Engineer: The target is an anti-sigma factor antagonist from Alphaproteobacteria, possibly a single domain of it: MSGTISVERSDKETVINIKGRFNFEMHSQFRTAYQEDTSKGQKGRKFVIDLSGTEYIDSSALGMLLLLREEAGTNESDIEIINAKPEIRKILETANFQRLFKIS

The starting binder is a nanobody, numbered sequentially along its chain: QVQLQESGGGLVQAGGSLRLSCATSTHLSNILMVAWFRQAPGKEREFVAVLFIDYDYTDYANSVKNRFTISRDNAKNTVYLQMNSLKPEDTAVYYCAALLKLPGGVDVLATLNWGQGTQVTVSS

In silico complex, binder last:
Amino acid sequence: MSGTISVERSDKETVINIKGRFNFEMHSQFRTAYQEDTSKGQKGRKFVIDLSGTEYIDSSALGMLLLLREEAGTNESDIEIINAKPEIRKILETANFQRLFKIS
Amino acid sequence: QVQLQESGGGLVQAGGSLRLSCATSTHLSNILMVAWFRQAPGKEREFVAVLFIDYDYTDYANSVKNRFTISRDNAKNTVYLQMNSLKPEDTAVYYCAALLKLPGGVDVLATLNWGQGTQVTVSS
């Protein structure tokens, strides 16, 4: 039942792919996926959260996304969340995440 | 809807210790997580530590691991940041922030609630 996280890094972008259940059990993997990309104030780096394989998300996962946003700081680019399935997108929109993240 | 008040900042010599407090206007059982951030002059705000209340789980920025400890006192509705082995690089305004729970366990807002900040100055 645990989910998996994979990361693709390029020169200016970090893509975090989350498959399965995105809940508190994933906290260590999620922070490990991005923490070096935020720890030295890397300006202009873009974060893309790919939820195409995500089947479940809960409030702890929403908190983890908010932490990433705050840790990325006042970068000149937004964090984008992509490919959420309809039920996941509804959860994100109910939490008003479209006001804080680009959701496509 | 929750008010946060930081305290405990001040001037300390390098190598010293301070304990910051984040008093909340609500019971900690109403809070999903509390985090500490800091911002030095001319720098971006950066993450310091987080506590997920119900999980009793903590995590830290690499720069403060093994020197800082986040904890809480439920009776006082207060979260603490114990800062040991302080360095001049730790000089900053420290903020606490909280994400509230929803009735029924679903968060309603993607908005952190921020305190006003407390200044920590570490002299060499």
């Amino acid at each position: 039942m645990s989910g998996t996280i994979s990361v693709e890094r390029s020169d200016k972008e970090t893509v975090i792919n989350i498959k399965g259940r995105f809940n508190f059990e994933m906290h260590s993997q999620f922070r490990t996926a991005y923490q070096e990309d935020t720890s030295k104030g890397q300006k202009g780096r873009k974060f893309v959260i790919d939820l195409s394989g995500t089947e479940y998300i809960d409030s702890s996962a929403l908190g983890m996304l908010l932490l990433l946003r705050e840790e990325a700081g006042t970068n000149e680019s937004d964090i984008e969340i992509i490919n959420a399935k309809p039920e996941i997108r509804k959860i994100l929109e109910t939490a008003n995440f479209q006001r804080l993240f680009k959701i496509s | 809807q929750v008010q946060l008040q930081e305290s405990g900042g001040g001037l300390v010599q390098a190598g010293g210790s301070l304990r910051l407090s984040c008093a909340t206007s609500t019971h900690l059982s109403n809070i999903l997580m509390v985090a500490w951030f800091r911002q030095a002059p001319g720098k971006e705000r950066e993450f310091v530590a987080v506590l997920f209340i119900d999980y009793d789980y903590t995590d830290y920025a690499n720069s403060v691991k093994n020197r800082f400890t986040i904890s809480r006192d439920n009776a006082k509705n207060t979260v603490y940041l114990q800062m040991n082995s302080l360095k001049p690089e730790d000089t900053a305004v420290y903020y606490c922030a909280a994400l509230l729970k929803l009735p029924g366990g679903v968060d309603v807002l993607a908005t952190l609630n921020w305190g006003q900040g407390t200044q920590v100055t570490v002299s060499s």

Where do they meet?

Analyst: On a largely helical face. The binder's CDR2 covers target Phe24 and His27, CDR1 lies over Ser59, Ser60 and Gly63, and CDR3 reaches Leu66, Ala95 and Phe97. Framework residues meet target Leu67 and Glu70. All structures and outcomes here are predictions, with no measured affinity behind them.

Engineer: Take binder Leu32 to Tyr in CDR1, Tyr55 to Ser in CDR2 and Asp107 to Glu in CDR3. Leu32 rests on target Ser59 and Ser60, Tyr55 on Phe24, and Asp107 has no steady partner. Would this variant lose grip?

Analyst: Yes, its predicted grip loosens greatly. No reliable pose emerges, so the contacts cannot explain why.

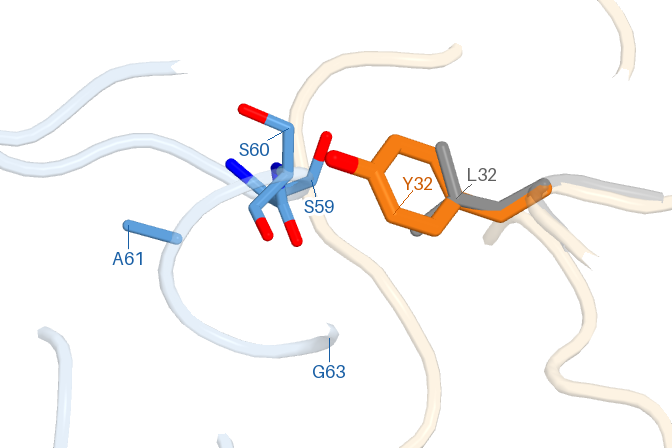
Leu32 to Tyr, overlaid on the earlier pose near target Ser59, Ser60, Ala61 and Gly63, with the old side chain gray, the new one orange and target residues blue. Here and below, any dashes link polar atoms that lie close in one sampled model; the description keeps to bonds found in a majority of the models.

Engineer: Rate Tyr55 to Asp with Asp107 to Ala, again replacing the ring against target Phe24.

Analyst: Most likely harmful to binding. Asp55 only grazes Phe24, and Ala107 only grazes target Thr94. A short, charged group is plausibly a poor substitute for aromatic packing.

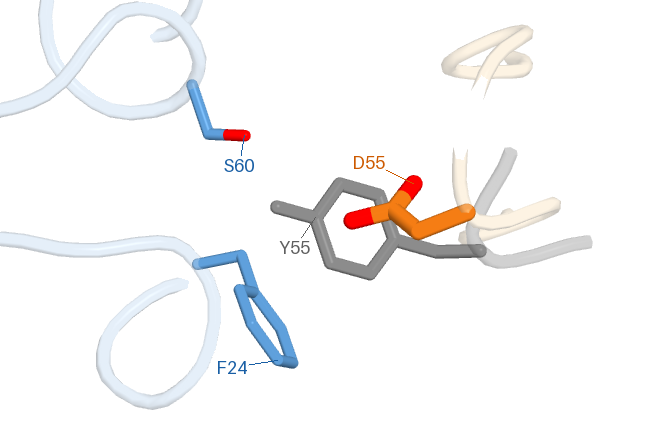
Tyr55 to Asp, with target Phe24 and Ser60.

Engineer: True or false: Asp107 to Glu alone, at that unengaged position, changes binding very little.

Analyst: True, as predicted. The longer acid reaches target Thr94 to no evident benefit, which suggests the first variant's trouble lies with its other substitutions. The starting design remains the incumbent.

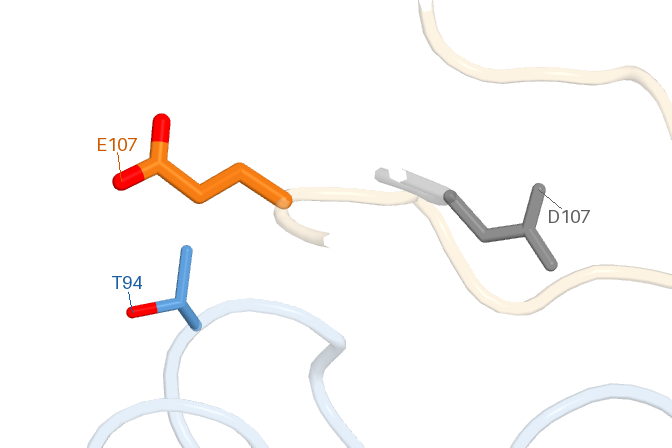
Asp107 to Glu near target Thr94, with the old binder overlaid on the new pose.

Engineer: In CDR3, Ala110 packs against target Phe97 and makes a backbone hydrogen bond with Ala95, while Leu112 lies against Glu70. Would Ala110 to Val with Leu112 to Gln loosen the grip?

Analyst: Yes, it is expected to loosen. Neither new residue keeps a steady contact, and binder Val50 leaves target Leu67. Branching at 110 or polarity at 112 may unseat the loop.

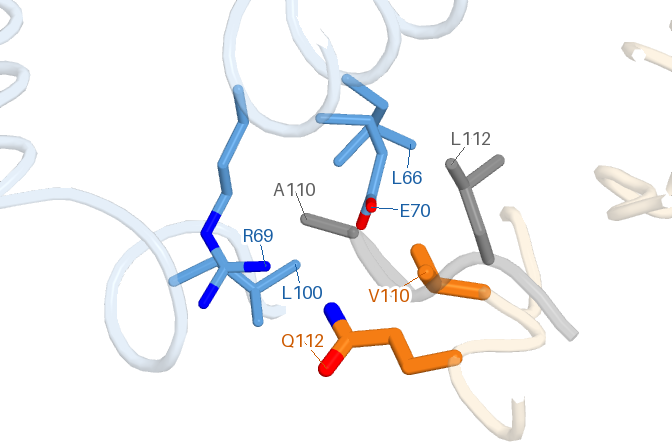
Ala110 to Val and Leu112 to Gln near target Leu66, Arg69, Glu70 and Leu100, with the old binder overlaid on the new pose.

Engineer: Rate Tyr55 to Trp, Asp59 to His and Gly105 to Arg. Tyr55 touches target Phe24, CDR2's Asp59 forms a salt bridge with Arg31, and CDR3's Gly105 has no regular contact.

Analyst: Harmful, the predictions say. Trp55 keeps Phe24 and adds target Ser60, while Arg105 skims Thr94 and Asn96. His59 touches His27 and hydrogen-bonds to Arg31, but losing the charge pairing may outweigh those gains.

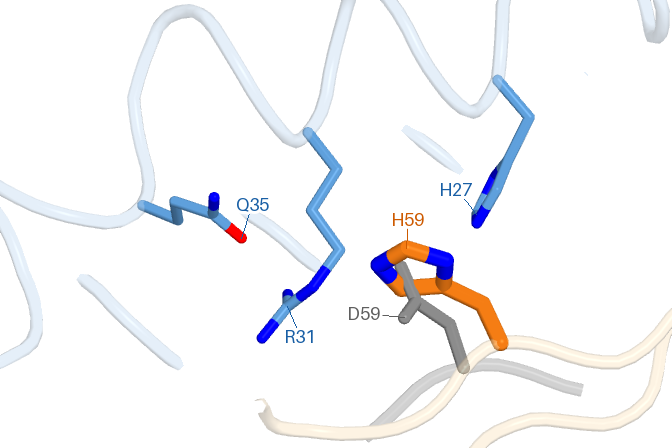
Asp59 to His, with target His27, Arg31 and Gln35.

Engineer: True or false: Leu32 to Glu with Ala110 to Pro changes binding very little. Leu32 sits on target Ser59 and Ser60, and Ala110 on Ala95 and Phe97.

Analyst: False; predicted binding improves greatly, making this the incumbent. Glu32 hydrogen-bonds to target Ser59. Pro110 gives up the backbone bond but nestles against Ala95, Phe97 and Leu100. Its ring may both fill that hydrophobic patch and stiffen CDR3, though neither substitution can be credited alone.

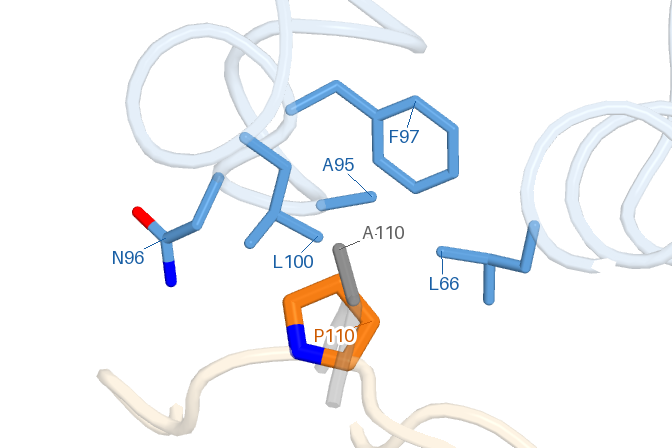
Ala110 to Pro, with target Leu66, Ala95, Asn96, Phe97 and Leu100.

Engineer: CDR2's Val50 now touches target His27, and Pro110 occupies that patch. Would Val50 to His with Pro110 to Phe lose grip?

Analyst: Yes, the modelled grip weakens. His50 hydrogen-bonds to His27, and Phe110 regains the backbone bond with Ala95 and reaches target Ser59 and Leu62. But Leu100 is left behind and binder Met33 comes off Gly63, so the extra bulk may shift the fit.

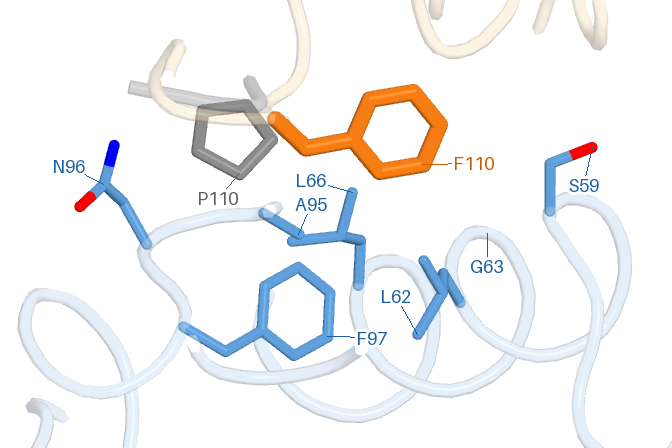
Pro110 to Phe, with target Ser59, Leu62, Gly63, Leu66, Ala95, Asn96 and Phe97.

Engineer: Rate Gly104 to Phe, at a CDR3 position with no steady target contact.

Analyst: Beneficial, most likely, and it becomes the incumbent. Phe104 has no steady contact either, although binder Val50 regains target Leu67. The contacts hardly explain the gain; replacing a flexible glycine might steady the loop.

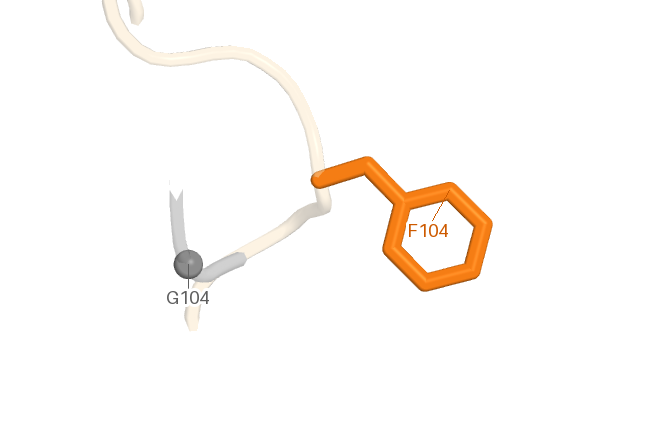
Gly104 to Phe, with the old binder overlaid on the new pose and no target residue near enough to draw.

Engineer: True or false: Glu32 to Ser, Val50 to Ser and Asp59 to His together change binding very little. Glu32 bonds to target Ser59, Val50 touches His27 and Leu67, and Asp59 now hydrogen-bonds to His27 and the Ser28 backbone.

Analyst: False; computed binding deteriorates. Both serines barely reach the old partners, and His59 lies against target His27, Ser28 and Arg31 without those hydrogen bonds. Lost packing and lost polar contacts could each contribute.

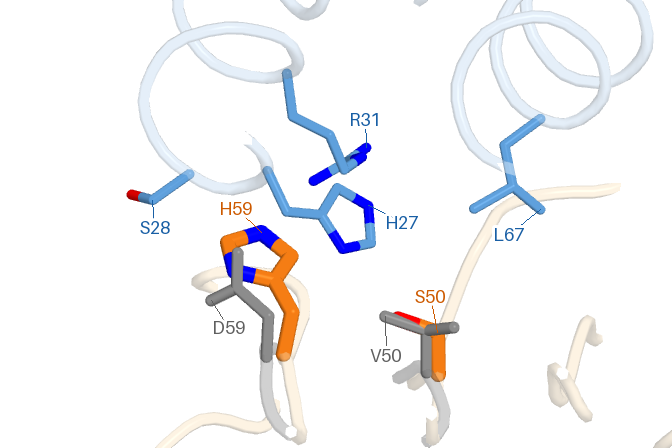
Asp59 to His and Val50 to Ser, with target His27, Ser28, Arg31 and Leu67.

Engineer: CDR3's Leu109 leans on target Arg99 and Leu100. Would Leu109 to Val loosen the grip?

Analyst: No, the predicted grip stays about the same. Valine keeps both partners, so a smaller hydrophobic side chain seems sufficient. The incumbent stands.

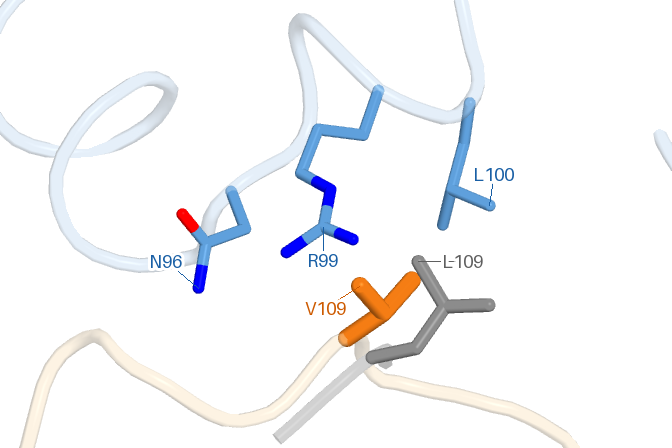
Leu109 to Val, with target Asn96, Arg99 and Leu100.

Engineer: Rate Ala35 to Phe with Tyr57 to Arg. Ala35 in CDR1 brushes target Leu67, and Tyr57 in CDR2 packs against Phe24 and Glu25.

Analyst: Very harmful, by prediction. Phe35 gains Leu67, but binder Met33 loses it and Glu32 loses its bond to target Ser59. Arg57 keeps only Phe24. The new ring may crowd its neighbours, or arginine may be a poor partner for Phe24.

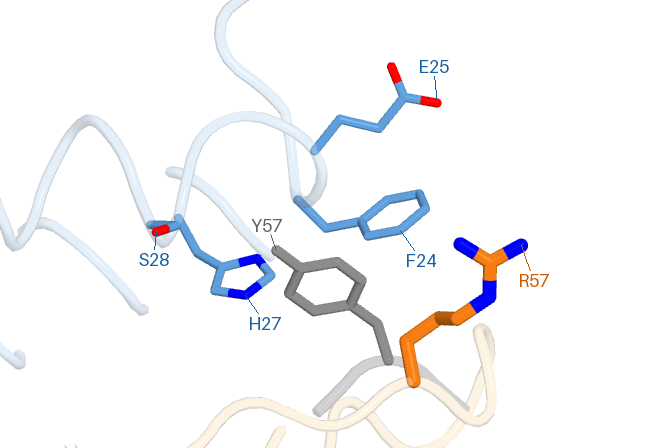
Tyr57 to Arg, with target Phe24, Glu25, His27 and Ser28.

Engineer: True or false: Met33 to Leu, Phe52 to Trp and Tyr55 to Gly change binding very little. CDR1's Met33 covers target Gly63 and Leu67. CDR2's Phe52 touches Phe24, His27, Ser60 and Met64, and Tyr55 touches Phe24.

Analyst: False; binding is predicted to deteriorate. Leu33 misses Leu67, Trp52 trades His27 for Gly63, and Gly55 scarcely meets Phe24. Thinner cover over target Leu67 and Phe24 is a plausible cause.

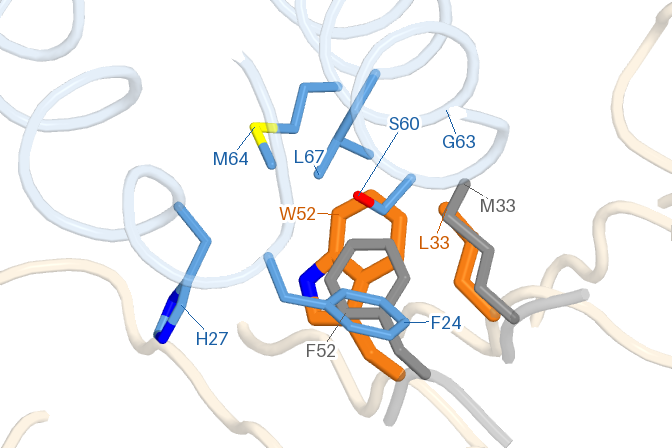
Phe52 to Trp and Met33 to Leu, with target Phe24, His27, Ser60, Gly63, Met64 and Leu67.

Engineer: Asp107 now just brushes target Arg99. Would Asp107 to Gly lose grip?

Analyst: No, the expected grip is essentially unchanged, so the incumbent stays. Gly107 makes a backbone hydrogen bond to target Asn96, and the acidic side chain appears dispensable.

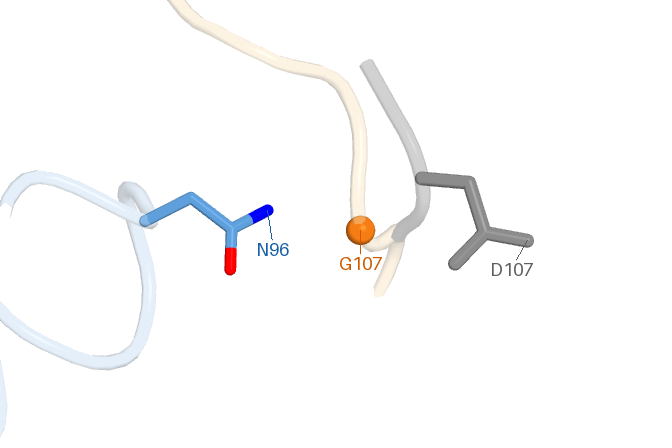
Asp107 to Gly, with target Asn96.

Engineer: Rate Tyr57 to Phe, where the tyrosine lies against target Phe24 and Glu25.

Analyst: Neutral, most likely, and not carried forward. Phe57 keeps Phe24 and drops Glu25, suggesting that the hydroxyl adds little in this design.

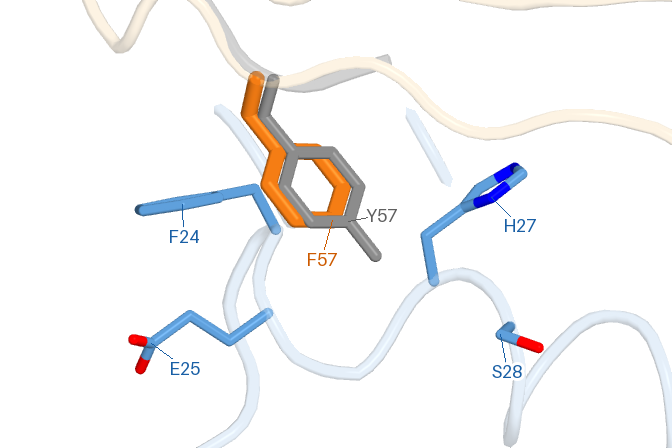
Tyr57 to Phe, with target Phe24, Glu25, His27 and Ser28.

Engineer: True or false: Met33 to Phe, Phe52 to Trp and Leu109 to Val change binding very little. Met33 touches target Gly63 and Leu67, Phe52 touches Phe24, His27, Ser60 and Met64, and Leu109 touches Arg99 and Leu100.

Analyst: False; modelled binding improves, and all three enter the incumbent. Phe33 and Val109 keep the old partners, Trp52 swaps Ser60 for Gly63, and binder Glu32 lets go of target Ser59. Glycine leaves room on a helix surface, which the larger rings may fill. Val109 was neutral alone, pointing toward the aromatics without separating them.

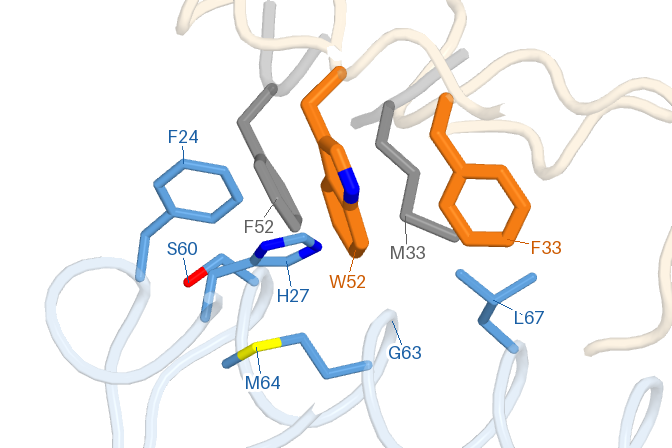
Phe52 to Trp and Met33 to Phe, with target Phe24, His27, Ser60, Gly63, Met64 and Leu67.

Engineer: Would Phe33 to Leu, Tyr55 to Gly and Val106 to Ser loosen the grip? Phe33 spans target Gly63 and Leu67, Tyr55 spans Phe24 and Ser60, and CDR3's Val106 grazes Asn96.

Analyst: Yes, sharply, in the prediction. Leu33 keeps only Gly63, Gly55 hardly reaches Phe24, and Ser106 skims Thr94 and Asn96. Leu33 and Gly55 also appeared together earlier, so losing their hydrophobic packing is the likely shared problem.

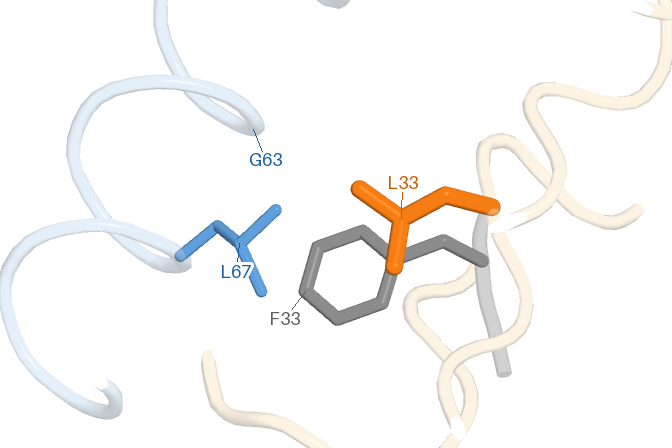
Phe33 to Leu, with target Gly63 and Leu67.

Engineer: Rate Val50 to Leu with Leu102 to Ile and Val108 to Phe. Val50 touches target Leu67; in CDR3, Leu102 touches Leu62 and Val108's backbone bonds to Asn96.

Analyst: Most likely harmful. All three keep their partners, while binder Asp59 loses packing against target Arg31. The contacts offer no clear explanation.

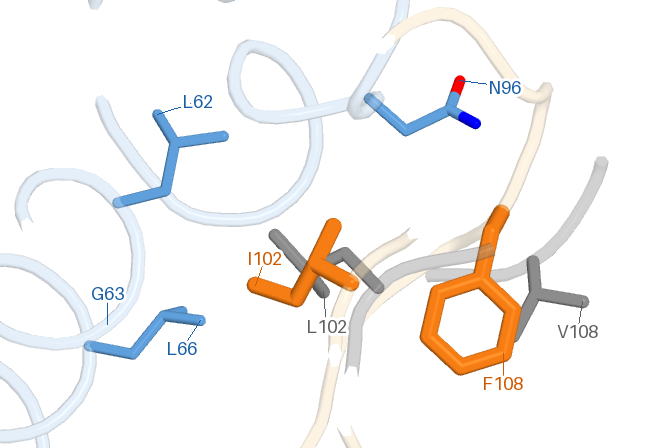
Leu102 to Ile and Val108 to Phe, with target Leu62, Gly63, Leu66 and Asn96.

Engineer: Which design comes out best overall?

Analyst: The one carrying Leu32 to Glu, Met33 to Phe, Phe52 to Trp, Gly104 to Phe, Leu109 to Val and Ala110 to Pro. It is predicted to bind far better than the start, with a confidently modelled interface: QVQLQESGGGLVQAGGSLRLSCATSTHLSNIEFVAWFRQAPGKEREFVAVLWIDYDYTDYANSVKNRFTISRDNAKNTVYLQMNSLKPEDTAVYYCAALLKLPFGVDVVPTLNWGQGTQVTVSS

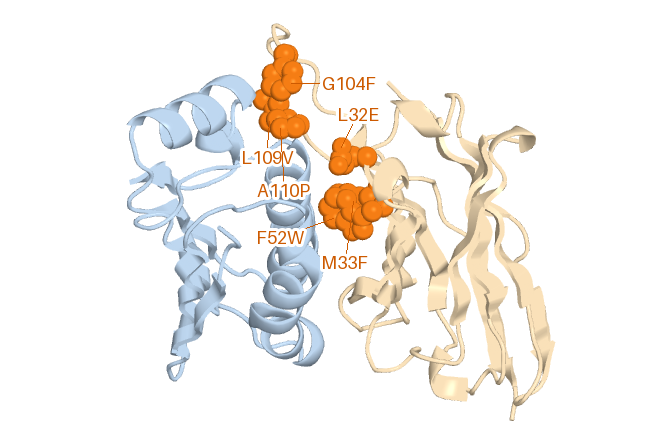
The final complex, with the target pale blue, the binder pale orange and side chains that differ from the start as orange spheres.

Engineer: What does this target want from a binder?

Analyst: The predictions favor aromatic cover over its helices: binder Phe33 across target Gly63 and Leu67, Trp52 between Phe24 and Met64, and rings at 55 and 57 against Phe24. In CDR3 they favor proline at 110 against target Leu66, Phe97 and Leu100, leucine or valine at 109, and Phe104, whose benefit seems indirect. Salt bridges flank this core, joining binder Asp59, Glu44 and Arg45 to target Arg31, Lys43 and Glu70 respectively, though the last two were never varied. Binder Glu32 accompanies the largest gain, but its target contact does not last, and position 107 is tolerant.

The predictions disfavor variants that remove the ring at 55 or 57, put leucine at 33, add bulk at 35, replace Val50, Asp59 or Leu112, or put valine or phenylalanine at 110. Those warnings come from combined substitutions, so individual blame is uncertain. New contacts alone are a poor guide when existing packing is lost.